# Side chains at an antibody interface with a DUF600 protein

The target is a DUF600 family protein from Paenibacillus anaericanus, possibly a single domain of it.

Target sequence: MNKLFNSKELIQENLNKIINNYNSEIAGNVEAKITSFSWNGMLNDFLLEFTIGNTKLTFRVNSELCKEKGYNFNDMNVIDQFEKEIHYLKRAYYRGIYSKDYLPFVTW

The site combines a hydrophobic helical patch at M42 and L43, a strand surface carrying N40, L47, T58 and R60, and a helix presenting the acidic E64 and E68.

The binder is an antibody Fv, which starts as: VH: EVKLVESGEGLVKPGGSLKLSCAASGFTINKYSMSWVRQTPEKRLDWVAYIRGGDGNAYYADTVKGRFTISRDNARNTLYLQMSSLKSEDTAMYYCTRHRVLRQSIIMDVWGTGTTVTVSS VL: DIVMTQSQKFMSTSVGDRVSVTCKASQNVHHFVAWYQQKSGQSPKVVIYSASYRHSGVPDRFTGSGSGTDFTLTISNVQSEDLAEYFCHQSASSPLTFGGGTKLEIK

In silico complex, binder last:
Amino acid sequence: MNKLFNSKELIQENLNKIINNYNSEIAGNVEAKITSFSWNGMLNDFLLEFTIGNTKLTFRVNSELCKEKGYNFNDMNVIDQFEKEIHYLKRAYYRGIYSKDYLPFVTW
Amino acid sequence: EVKLVESGEGLVKPGGSLKLSCAASGFTINKYSMSWVRQTPEKRLDWVAYIRGGDGNAYYADTVKGRFTISRDNARNTLYLQMSSLKSEDTAMYYCTRHRVLRQSIIMDVWGTGTTVTVSS
Amino acid sequence: DIVMTQSQKFMSTSVGDRVSVTCKASQNVHHFVAWYQQKSGQSPKVVIYSASYRHSGVPDRFTGSGSGTDFTLTISNVQSEDLAEYFCHQSASSPLTFGGGTKLEIK
Repeated sequence: MNKLFNSKELIQENLNKIINNYNSEIAGNVEAKITSFSWNGMLNDFLLEFTIGNTKLTFRVNSELCKEKGYNFNDMNVIDQFEKEIHYLKRAYYRGIYSKDYLPFVTW
Repeated sequence: EVKLVESGEGLVKPGGSLKLSCAASGFTINKYSMSWVRQTPEKRLDWVAYIRGGDGNAYYADTVKGRFTISRDNARNTLYLQMSSLKSEDTAMYYCTRHRVLRQSIIMDVWGTGTTVTVSS
Repeated sequence: DIVMTQSQKFMSTSVGDRVSVTCKASQNVHHFVAWYQQKSGQSPKVVIYSASYRHSGVPDRFTGSGSGTDFTLTISNVQSEDLAEYFCHQSASSPLTFGGGTKLEIK
């Protein structure tokens, strides 16, 4: 986990940047929104709720989940991981085909 | 076979101390987060303490903070709960548990057999 | 702390019936709820995780549902071996908290 967890303002700023980039493209324009996020120190748990159109989704990264999926939590940048997964969701939404292999930390 | 067995049961006066042990077999304890959970005589389940897999950071319920210490001995594959300044409210069956993550939910997929702590004057 | 409330402490039913155990969270726990079964003299064991998924070896007559704050464990075609206490549990936030339990009695 990186230094971004030390400031909610920096996290919000980075999330806003990702969402603005997601929403800026014209083709397949279904709006994404962040509805909440939180950090829990006991679980090393970043929990983010967001929507794509009318679909409510959860992005969750924690030390337990990282171990189960073969990730090193200490090397994980959760903001970069969210960006990867939301970009995959954008492509997959447009094509109508989803693979869970590319969404290790998103559920709905 | 994955298995957890607690020991260290006791009858203790208020203010006393007791150390519980939890022997694990079938898995390596430092690869998993683990907890102590107690069940009161009224059958309520209360989480007591947690030790994170890997780095071993420990966390405690407010009701036991400063009085209880969770620890592990990786060489013996054993989890411990050191209890001090015991109160009558600490009377319970104590379970050690292993955490897993399934579909992003954290569950306690293995529970020990339990060990009884009784605090009475 | 998130409080998990099981409003019914006891439920009585007959073999073959359908029974539903409810659990309400004091705040949004998304789908991060598990259900534990505890038979007399035994430690709890997980039967449902992530609101609706059966743990390995759990009969398909056990189903879980809900998200957000309202959750239900349903047992259809109740069998005598389902006599147990059932606890909901949330893992959305620390501390991890259990409901107060619902004891199912089979007539």

Numbering is sequential along each chain. Binder residues are marked VH or VL, and all others belong to the target. Every structure and binding outcome here comes from computation rather than experiment. Each step is compared with the parent sequence, the best design up to that point.

## 1. VH H99V and VH R103K

This pair probably makes a worse binder in the model. In the parent sequence, VH H99 only grazes E64 and VH R103 has no steady partner on the target. The variant cannot be placed reliably, so the contacts neither explain the loss nor assign it to one replacement. Both are dropped.

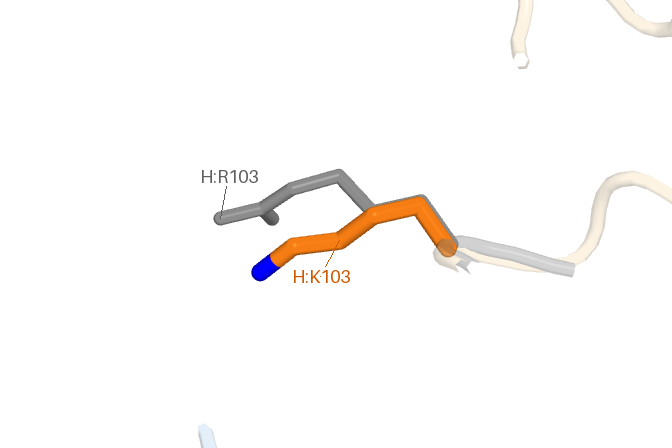
VH R103K laid onto the parent pose, with the old side chain gray and the new one orange; target residues, blue in close-ups, are too distant to appear here. Throughout, dashed lines are the polar contacts of just the one model drawn; the text follows the consensus of the predictions, so the two can differ.

## 2. VH R100E

By the prediction, VH R100E appears to compromise binding. The CDR-H3 arginine forms a salt bridge with E68. Glutamate would put acid against acid, a likely cause, although the variant's pose is too uncertain to show it. Arginine stays.

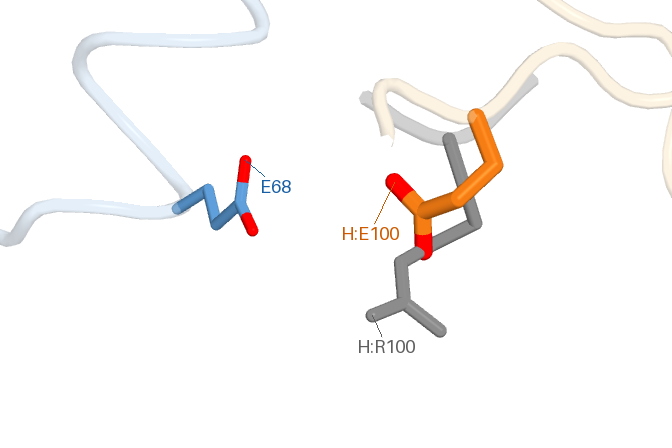
VH R100E with target E68.

## 3. VL S91D and VL S94G

Taken together, these CDR-L3 replacements appear to favor predicted binding strongly. VL D91 keeps the serine's backbone hydrogen bond to R60 and adds a salt bridge. VL S94 hydrogen-bonds to N40 and rests against M42, whereas the glycine bonds to N40 through its backbone.

Elsewhere, VL S93 gains a hydrogen bond to N40, and the VH S33 backbone gains one to E64. The VH R100 salt bridge to E68 disappears, as do hydrogen bonds from VH Y50 to E64 and VL H31 to T107. This step cannot divide the credit, and both replacements enter the parent sequence.

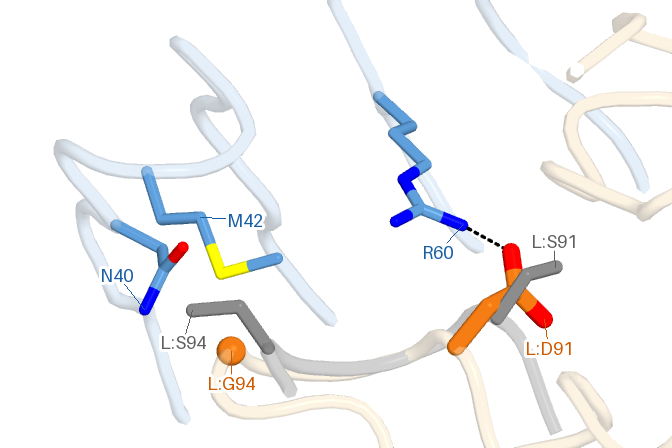
VL S91D and VL S94G with target N40, M42 and R60.

## 4. VH S33K and VH G53N

The prediction for this pair is a much worse binder. VH S33 holds E64 through both backbone and hydroxyl, while VH G53 just brushes it. Lysine might seem a natural partner for glutamate, but no dependable pose emerges. Crowding by either larger side chain is plausible, and neither is kept.

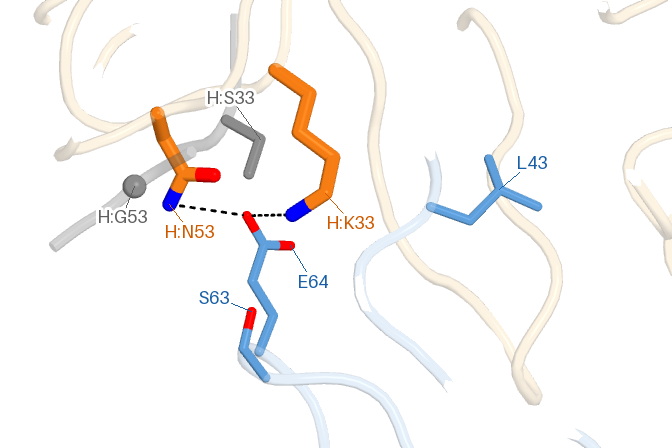
VH S33K and VH G53N with target L43, S63 and E64.

## 5. VH S105K

In the model, VH S105K appears to compromise binding severely. The CDR-H3 serine makes only glancing contact with R60. The variant's placement is unresolved, but a long, positive side chain near that arginine could bring both crowding and repulsion. Serine stays.

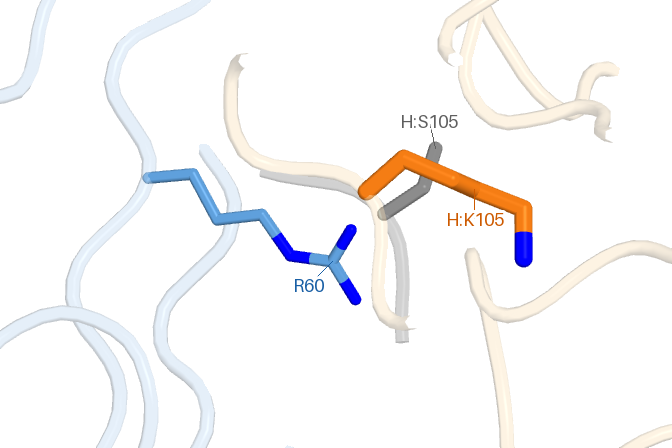
VH S105K with target R60.

## 6. VL S93N

Taken on its own, VL S93N appears neutral for predicted binding. The serine's hydrogen bond to N40 goes, and the asparagine merely skims L43. Meanwhile VL H31 recovers its bond to T107, which may compensate. The parent sequence is unchanged.

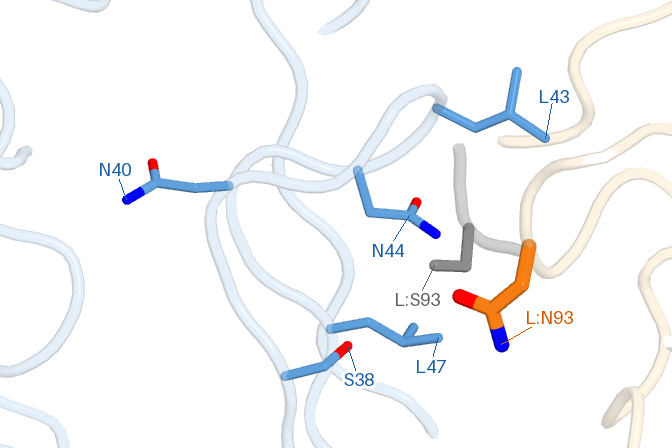
VL S93N with target S38, N40, L43, N44 and L47.

## 7. VH Y50M

VH Y50M is expected to give a far worse binder. The CDR-H2 tyrosine lies against M42 and L43, and with methionine the complex has no reliable pose. A flexible hydrophobic chain is presumably a poor substitute for a broad, rigid ring. Tyrosine stays.

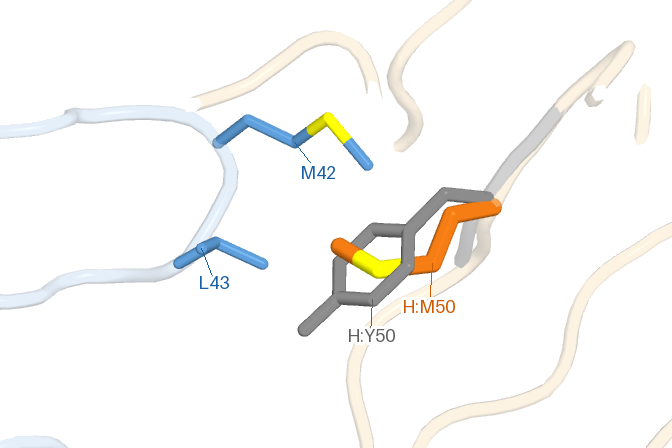
VH Y50M laid onto the parent pose, with target M42 and L43.

## 8. VL D91S

By the calculation, the reversion VL D91S appears to boost binding. Serine gives up the salt bridge to R60 but retains the backbone hydrogen bond. VH R100 regains its bridge to E68 and VL H31 its bond to T107, while VL L96 loses contact with M42. The aspartate may have cost more across the interface than it earned locally.

The reversion is carried forward. The parent sequence now differs from the start only by VL S94G, which isolates the glycine as the source of the large gain. Its flexibility may help the loop settle against N40.

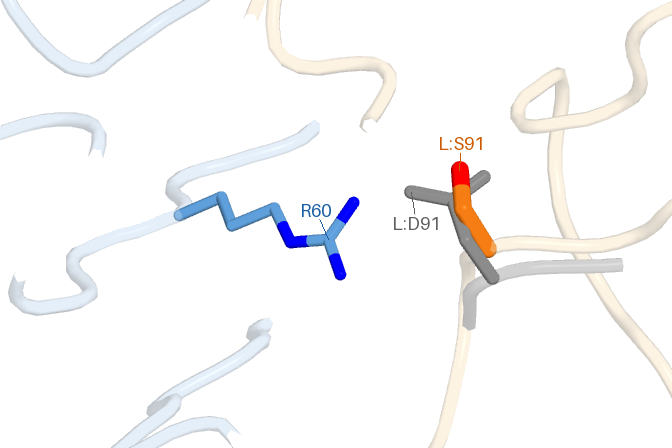
VL D91S with target R60.

## 9. VH S33D and VH G53Y

As a pair, these appear to disfavor modelled binding heavily. VH D33 trades the serine's hydrogen bonds for a contact that puts its negative charge beside E64. VH Y53 reaches farther than glycine, leaning on S63 and K67 and bonding to the S63 backbone.

Repulsion is a reasonable suspect, though neither replacement is tested alone. Together with step 4, this suggests that the corner prefers small, uncharged residues. Both replacements are dropped.

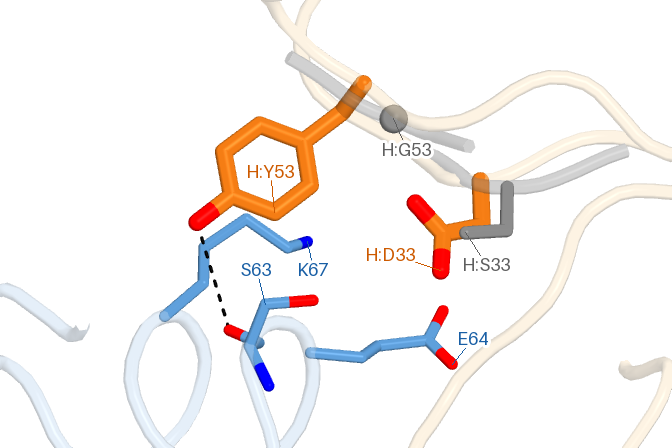
VH S33D and VH G53Y with target S63, E64 and K67.

## 10. VL F32S

VL F32S probably makes a much worse binder, according to the model. The CDR-L1 phenylalanine covers L47, T58 and R60 on the strands. Serine is too small and polar to supply that surface, which may be why no convincing pose is found. Phenylalanine stays.

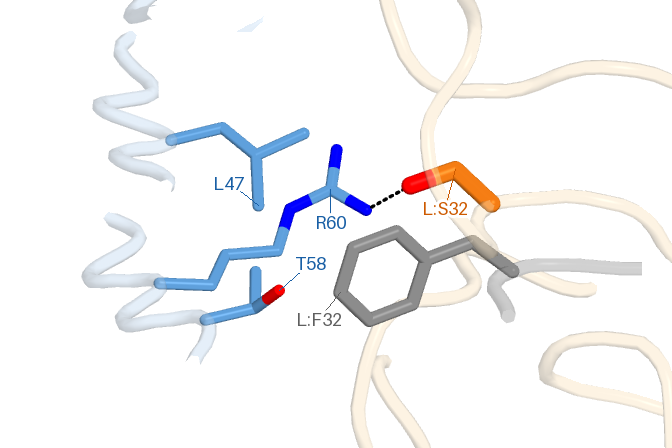
VL F32S with target L47, T58 and R60.

## 11. VH K31R

In this run, VH K31R appears to boost predicted binding. The CDR-H1 lysine makes a backbone hydrogen bond to K67, whereas the arginine hardly reaches that residue. The charge is conserved, and the contacts do not explain the improvement. Arginine joins the parent sequence.

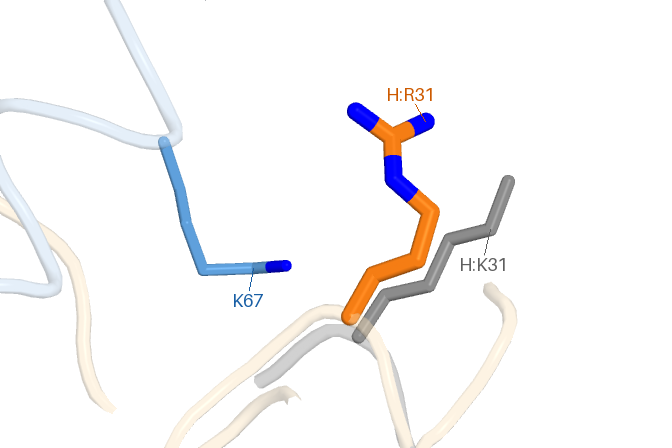
VH K31R with target K67.

## 12. VL A92K

On its own, VL A92K appears to disfavor computed binding sharply. The alanine lightly touches D45, L47 and R60. Lysine settles against L47 and makes a backbone hydrogen bond to R60, but VL H30 loses its packing against L47, VH Y50 its packing against L43, and VH R52 its bond to N44. Losses in both chains suggest that the longer side chain shifts how the Fv sits. Alanine stays.

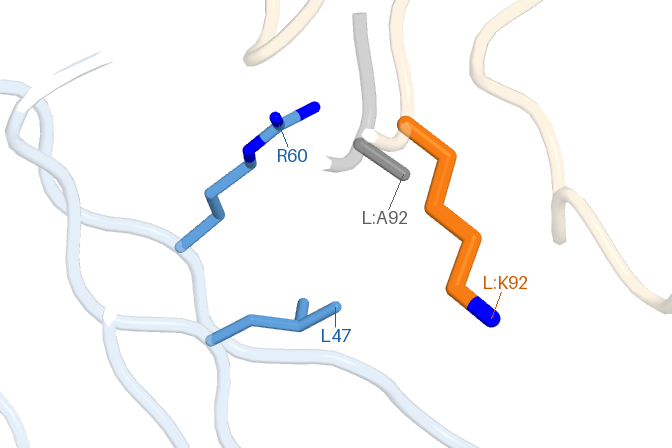
VL A92K with target L47 and R60.

## 13. VH R52S

VH R52S is predicted to give a far worse binder. The CDR-H2 arginine lies along N44 and hydrogen-bonds to both that residue and the G41 backbone. Serine only brushes S63 and E64, apparently lacking the reach for those bonds. A new backbone bond from VH R31 to K67 does not make up the difference, and the replacement is dropped.

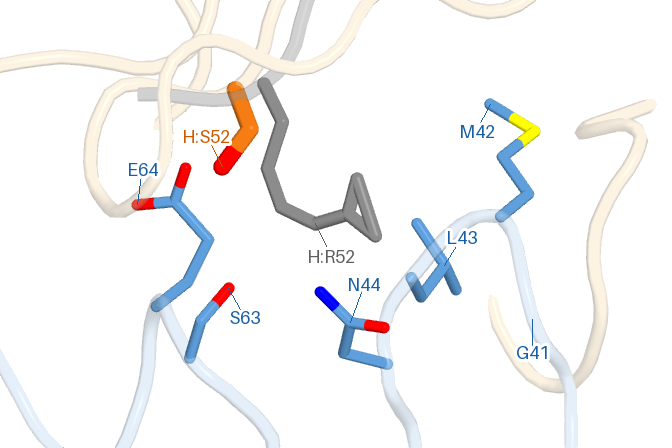
VH R52S with target residues including G41, N44, S63 and E64.

## 14. VH Q104S

By the prediction, VH Q104S appears to be neutral. The glutamine hydrogen-bonds to the backbone and side chain of T58 and nestles among T58, R60, L103 and V106. Serine retains only the packing against R60 and an existing backbone bond to it.

Gains elsewhere may balance this: VH R103 bonds to the W108 backbone, the VH R31 backbone bonds to K67, and VL H31 rests against T107. The parent sequence keeps glutamine.

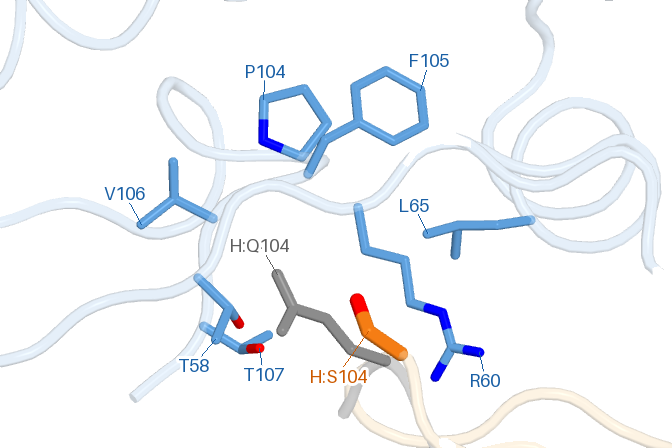
VH Q104S with target residues including T58, R60, V106 and T107.

## 15. VH Y50V

Taken alone, VH Y50V appears to disfavor predicted binding strongly. It removes the ring that covers M42 and L43, and the variant has no trustworthy pose. As with methionine, hydrophobicity seems insufficient without the tyrosine's size and shape. Tyrosine stays.

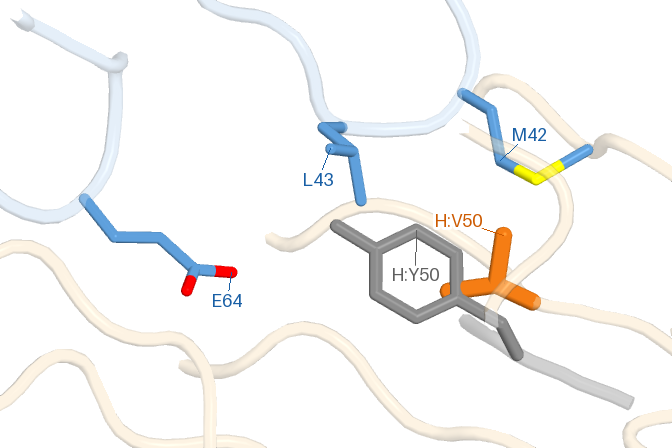
VH Y50V with target M42, L43 and E64.

## What this target wants

The best design carries VL S94G and VH K31R. Its interface is confidently modelled, and it is predicted to bind far better than the start.

Final sequence: VH: EVKLVESGEGLVKPGGSLKLSCAASGFTINRYSMSWVRQTPEKRLDWVAYIRGGDGNAYYADTVKGRFTISRDNARNTLYLQMSSLKSEDTAMYYCTRHRVLRQSIIMDVWGTGTTVTVSS VL: DIVMTQSQKFMSTSVGDRVSVTCKASQNVHHFVAWYQQKSGQSPKVVIYSASYRHSGVPDRFTGSGSGTDFTLTISNVQSEDLAEYFCHQSASGPLTFGGGTKLEIK

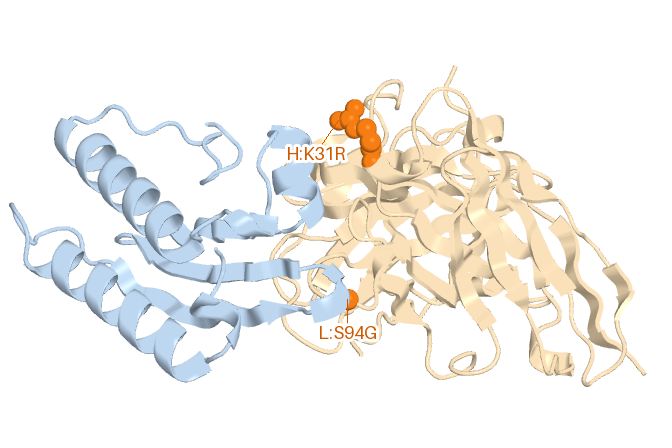
The final complex, with the target pale blue, the binder pale orange and the side chains that differ from the start as orange spheres.

The predictions favor aromatic cover in two places: VH Y50 over M42 and L43, with the untested VH W47 and VH Y59 also against M42, and VL F32 over L47, T58 and R60. They favor arginine at VH 52, reaching G41 and N44, and at VH 100, opposite E68. Arginine also outperforms lysine at VH 31, for unclear reasons.

Elsewhere they favor small residues: glycine at VL 94 beside N40, VL S91, VL A92 and VH S105 near R60, and the pair VH S33 and VH G53 near E64. VL 93 tolerates asparagine and VH 104 tolerates serine. The predictions argue against removing the tested rings, facing E64 or E68 with an acid, putting lysine beside R60, or adding a local salt bridge at the expense of contacts elsewhere.